Designing a minibinder against 5-formyltetrahydrofolate cyclo-ligase

The binder covered a strand near the C-terminus of 5-formyltetrahydrofolate cyclo-ligase from Kiritimatiellota, along with neighbouring loops and helices. All structures and outcomes here were predicted computationally, and none was tested experimentally.

Target: MTKDQIRAQIAARKKSFQTLEKPSGAALKNVQSLEIFQQTKTIGTYMPLPDEVDVTPLFQDPDHQFFIPAFDETIATYRMAQYMPELKKGKFGIPEPEHPVWAGPDEIDLILVPGIAFDCSGNRLGRGGGFYDRLLPQYRAIRVAVCFSFQILKKIPAEPHDCRMDFLVTDSEILKFAMNG

Starting binder: GLKLEELLELIVFFDTKEEAEEKLKVAKSLKNIIKLEMGYIEGQNKYYLDLLIHKDSYDEVKYHIDKLRKYRNV

Predicted structure:
Amino acid sequence: MTKDQIRAQIAARKKSFQTLEKPSGAALKNVQSLEIFQQTKTIGTYMPLPDEVDVTPLFQDPDHQFFIPAFDETIATYRMAQYMPELKKGKFGIPEPEHPVWAGPDEIDLILVPGIAFDCSGNRLGRGGGFYDRLLPQYRAIRVAVCFSFQILKKIPAEPHDCRMDFLVTDSEILKFAMNG
Amino acid sequence: GLKLEELLELIVFFDTKEEAEEKLKVAKSLKNIIKLEMGYIEGQNKYYLDLLIHKDSYDEVKYHIDKLRKYRNV
Repeated sequence: MTKDQIRAQIAARKKSFQTLEKPSGAALKNVQSLEIFQQTKTIGTYMPLPDEVDVTPLFQDPDHQFFIPAFDETIATYRMAQYMPELKKGKFGIPEPEHPVWAGPDEIDLILVPGIAFDCSGNRLGRGGGFYDRLLPQYRAIRVAVCFSFQILKKIPAEPHDCRMDFLVTDSEILKFAMNG
Repeated sequence: GLKLEELLELIVFFDTKEEAEEKLKVAKSLKNIIKLEMGYIEGQNKYYLDLLIHKDSYDEVKYHIDKLRKYRNV
């Protein structure tokens, strides 16, 4: 199955759902139950698209400091910046911090990662821009995929330099992959 | 020998103790489950099975665990 065929398959599965609010809530609770999430302080996360798990309730969590992607115009790349309530519209309308405070490579303990599809080996399929393949190597963070159960597939085509996940969390399950892989 | 990169820990959640106990019996009857534990998360009122399996067993194990589960239109 090609990457584009997988994207089309996931889009078709998504259409069977009237809303994703309940499965988003369940997935978020499963993230919060993960021991590594509870034991860490600094969390990279994302501003969700409508078809991604809505992790925005996490910003009310006083026990963690959050970071989100923002575009650094000085080096023409995305980096993780401290989350602040004062946001601006970034590229494609995705909110970013108005005055980014950039994270260092060791500052983030764990990054929550969205995607189109995942498999049981920790492979990720994104939207095709290579965004997380460029973002994730900048940080020594544990990589926690967050998705809906319908986004788990048998096999994702893997390429050299594709980033692998350490954990996968859905509305119904958690997968913990081999940590030394 | 067995490679760590071929192992997968799978945690599956259930809303009721009865469903979790039913699926625990199903999981005990399956081959290729290396480790199996049932637990409960009080703060979320959720039961779970924690399974250690080979990655190649994921589809078979999930088929039997999720046999009556369906994606819901919500």

The binder's first strand paired with the target's strand, while its second helix lay alongside. Each round made replacements in the template, meaning the best design so far.

Round 1. The replacements were D to I at position 59, K to M at 62 and D to S at 66. D59 had rested on target K154, K62 had formed a salt bridge with target E173, and D66 had no lasting contact. Predicted affinity was higher, and this became the template. I59 still leaned on K154, M62 only grazed E173, and binder Y71 reached target R13. Isoleucine may have suited the lysine's hydrocarbon stem.

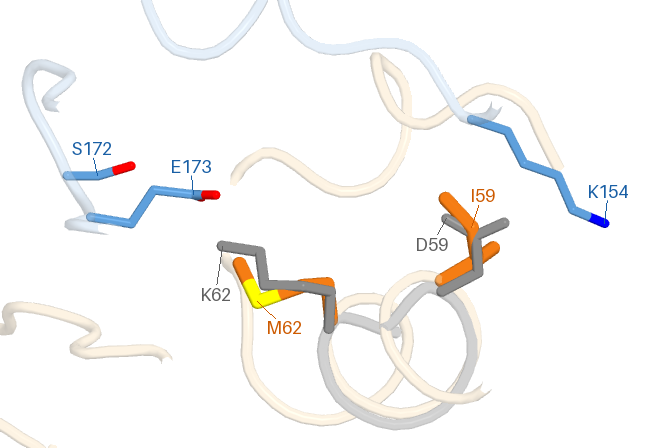
K to M at 62 and D to I at 59 near target K154, S172 and E173, with old side chains gray, new ones orange and the target blue. Each close-up shows one of several predicted models, with close polar atoms joined by dashes; the discussion ignores those that don't recur across predictions.

Round 2. Three loop residues changed: Q to N at position 44, L to N at 68 and R to Y at 72. Q44 had hydrogen-bonded to target K29's backbone, L68 had brushed target S149 and D171, and R72 had bonded to S149's backbone and paired with E173. The predicted effect was positive, and all three were kept. Both asparagines made only light contact, but Y72 hydrogen-bonded to E173 and binder Y71 settled against S149, perhaps seating the loop better.

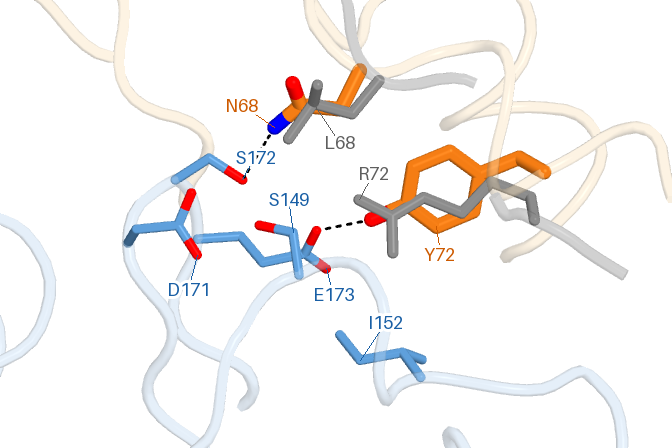
R to Y at 72 and L to N at 68, with target S149 and E173.

Round 3. Next came E to Y at position 9, K to F at 67 and Y to W at 72. E9 had formed a salt bridge with target K176, K67 had skimmed target S172, and Y72 had bonded to E173. Predicted affinity was lower. Y9 kept only the backbone bond to K176, F67 found no partner, and W72 lay on target I152. Losing the polar links to K176 and E173 plausibly hurt.

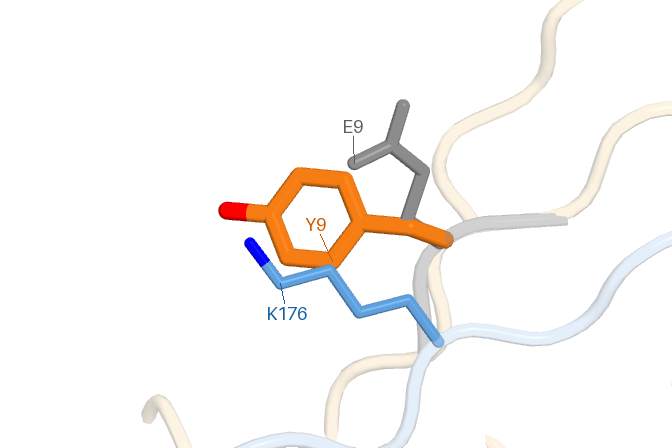
E to Y at 9, with target K176.

Round 4. This round tried E to Q at position 9, which had paired with target K176, and F to P at 13. F13 had covered target N30, S172, E173 and I174 and made a backbone hydrogen bond with S172. The predicted effect was strongly negative. Q9 lost the salt bridge, and P13 touched only S172. Proline lacks a backbone NH, so it probably disrupted the strand pairing.

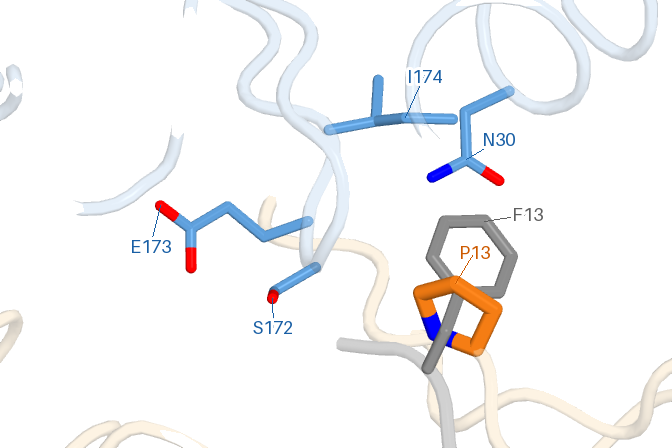
F to P at 13, with target N30, S172, E173 and I174.

Round 5. The replacements were K to Q at position 67 and N to Q at 68, where both residues had only brushed the target around S172. Predicted affinity hardly moved, and the template stayed. Q67 had no lasting contact and Q68 grazed target S149 and D171, suggesting both positions were peripheral.

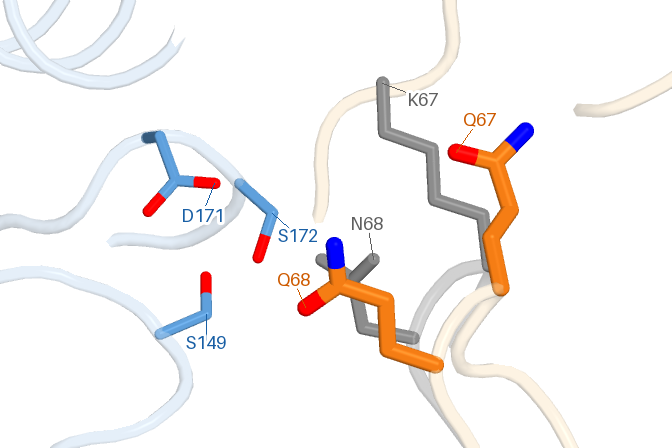
N to Q at 68 and K to Q at 67, with target S149, D171 and S172.

Round 6. L to Y at position 10 came with Y to H at 71. L10 had rested on target E173 and L175, and Y71 on target R13, S149 and F150. The predicted effect was negative. H71 kept those neighbours and added target F17. Y10 hydrogen-bonded to E173 while binder Y72 stopped doing so, hinting that the tyrosines competed.

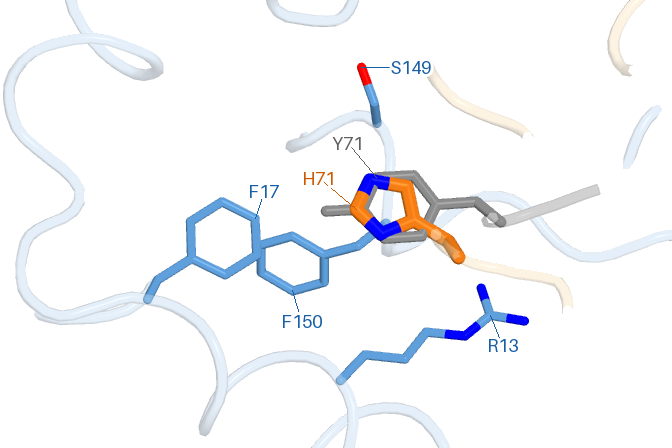
Y to H at 71, with target R13, F17, S149 and F150.

Round 7. This round combined L to F at position 7, F to L at 13 and Y to K at 71. L7 had grazed target M179, F13 had covered the patch around target I174, and Y71 had lain against target R13, S149 and F150. Predicted affinity was essentially unchanged, so none was kept. F7 made no lasting contact, and K71 formed a salt bridge with E173. L13 preserved the backbone bond and most packing, so an aromatic ring seemed dispensable there.

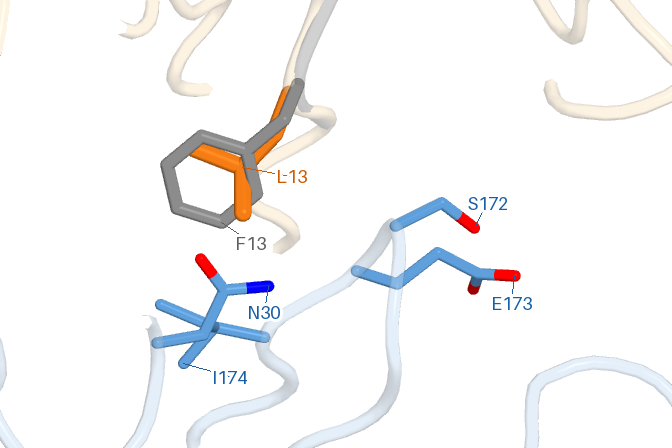
F to L at 13, with target N30, S172, E173 and I174.

Round 8. The replacements were L to E at position 8, F to N at 13 and Y to D at 72. L8 had sat on target L175 and F177, F13 against I174 and its neighbours, and Y72 had bonded to E173. Predicted affinity was much lower, and the binder could not be placed reliably. Likely causes were the loss of two hydrophobic side chains and an acid introduced near E173.

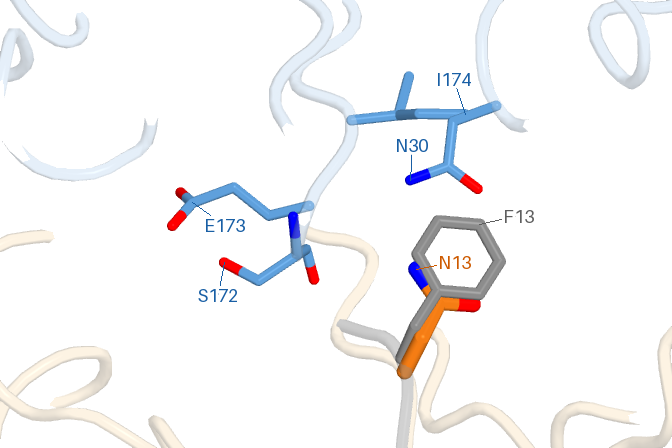
F to N at 13, overlaid on the earlier pose, with target N30, S172, E173 and I174.

Round 9. I to W at position 11 joined K to T at 55 and Y to N at 58. I11 had paired with target I174's backbone, and K55 had touched target S121. Y58 had nestled among target C120, I152 and L175 and bonded to E173. The predicted effect was strongly negative. W11 kept its pairing, but T55 lost contact, N58 reached only C120, and binder E9 lost its salt bridge. Asparagine was probably too small and polar for that hydrophobic patch.

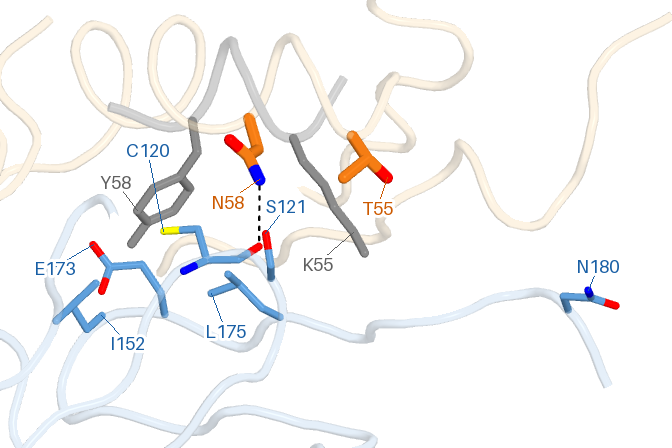
Y to N at 58 and K to T at 55, with target C120, S121, I152 and L175.

Round 10. Here the replacements were L to K at position 8, V to A at 12 and K to I at 67. L8 had covered target L175 and F177, while the other two had brushed S172. Predicted affinity fell sharply, leaving no dependable pose. As in round 8, a charge at position 8 was a likely culprit.

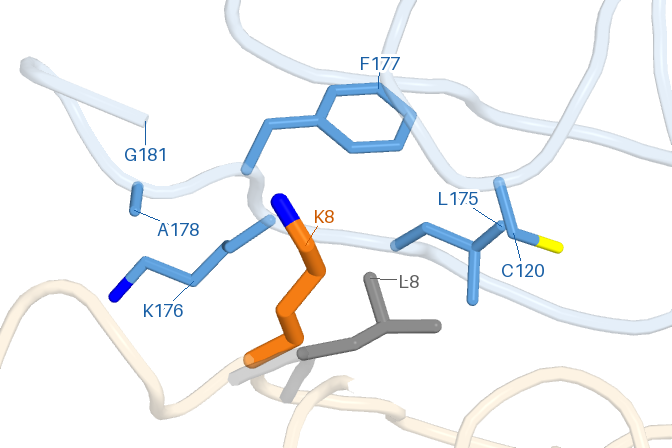
L to K at 8, with target L175 and F177.

Round 11. This round made L to K at position 4, Y to W at 58 and Y to E at 72. L4 had lain on target M179, and both tyrosines had bonded to target E173. The predicted effect was strongly negative. K4 only skimmed M179, W58 shifted from target L175 toward L153 and K154, and E72 lost contact. Binder Y71 also left S149 and F150. Removing both hydroxyls and bringing an acid near E173 may have been responsible.

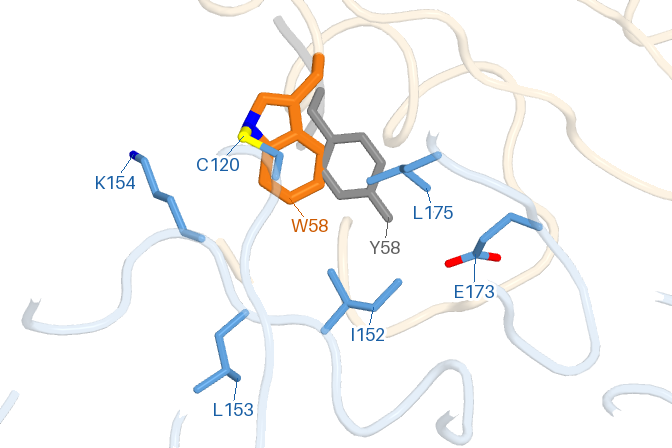
Y to W at 58, with target C120, I152, L153, K154, E173 and L175.

Round 12. L to N at position 4 accompanied Y to N at 71. L4 had touched target M179, and Y71 target R13, S149 and F150. The predicted effect was neutral, and the template stood. N4 grazed target N180 and N71 retained only F150, so the lost packing apparently mattered little.

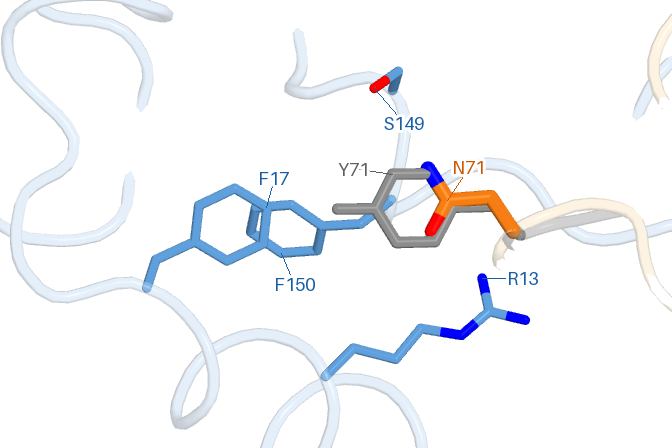
Y to N at 71, with target R13, F17, S149 and F150.

Round 13. The replacements were L to Y at position 24, in the first helix, and I to N at 41, in the second strand. Neither residue had held on to the target. Predicted affinity was higher, making this the template. Y24 stayed clear, N41 brushed target S33, and binder N44 gained a hydrogen bond to target N30. That bond had also appeared in rounds without a gain, so the contacts did not explain the result well.

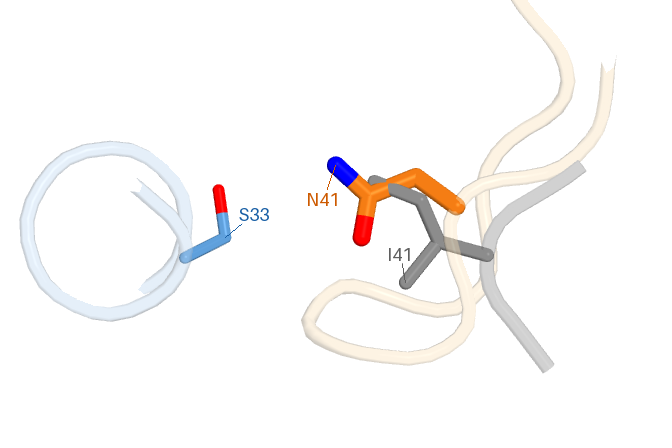
I to N at 41, with target S33.

Round 14. N to L at position 44 came with L to Y at 52 and M to P at 62. N44 had touched target K29 and bonded to N30, L52 had no lasting contact, and M62 had grazed target E173. Predicted affinity was far lower. L44 lay on K29 and S33 without the bond, Y52 skimmed target M179, and P62 brushed C120. Binder Y58 left I152, possibly because proline distorted their shared helix.

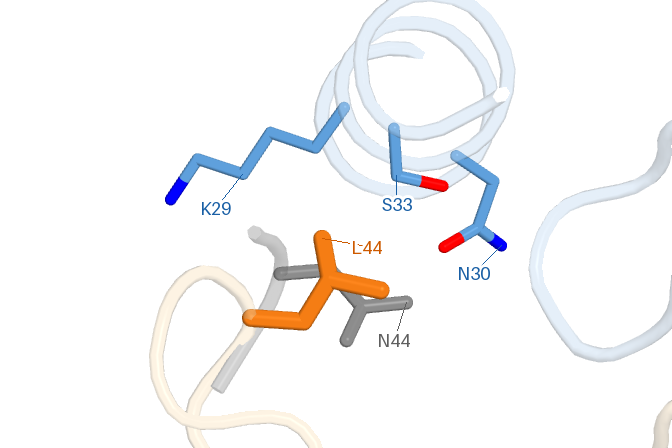
N to L at 44, with target K29, N30 and S33.

Round 15. The replacements were V to I at position 12, F to P at 13 and Y to F at 58. V12 had grazed target S172 and E173, F13 had paired with S172 and covered its surroundings, and Y58 had bonded to E173. The predicted effect was negative. I12 behaved like valine, P13 again lost the backbone bond and most packing, and F58 kept its hydrophobic neighbours without the hydrogen bond. Either loss could have contributed.

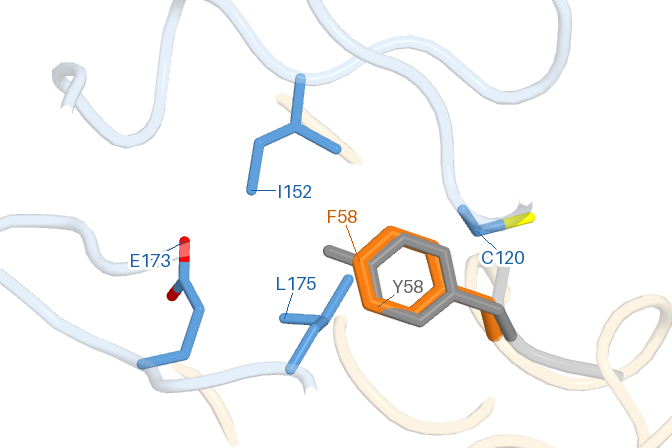
Y to F at 58, with target C120, I152, E173 and L175.

The best design came from round 13 and also carried the replacements from rounds 1 and 2. Its predicted affinity was far higher than the starting binder's, with a confidently modelled interface.

Final binder: GLKLEELLELIVFFDTKEEAEEKYKVAKSLKNIIKLEMGYNEGNNKYYLDLLIHKDSYIEVMYHISKNRKYYNV

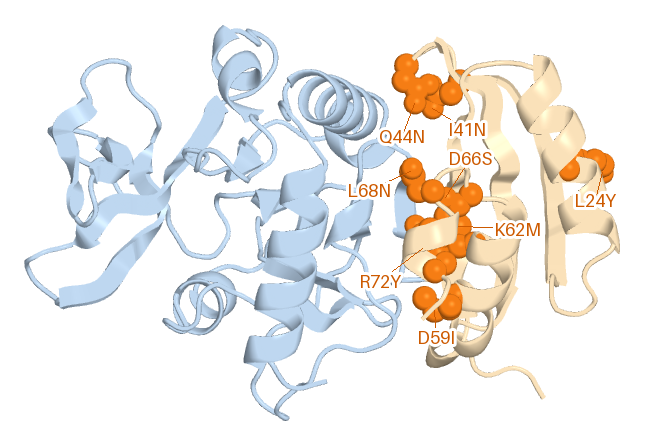
The final complex, with the target pale blue, the binder pale orange and replaced side chains as orange spheres.

Because replacements always came in groups, the lessons for single positions remained inferences. The predictions favored a binder strand paired with target S172, I174 and K176 through positions 13, 11 and 9. They favored leucines at 8 and 10 against target L175, glutamate at 9 for K176, and phenylalanine or leucine at 13. Beside that strand, they favored tyrosine at 58 to cover target C120, I152 and L175, tyrosine at 72 to join it in bonding to E173, and asparagine at 44 near N30. Positions 4, 67, 68 and 71 appeared forgiving. The predictions argued against a charge at 8, proline at 13 or 62, a small polar residue at 58 and an acid at 72.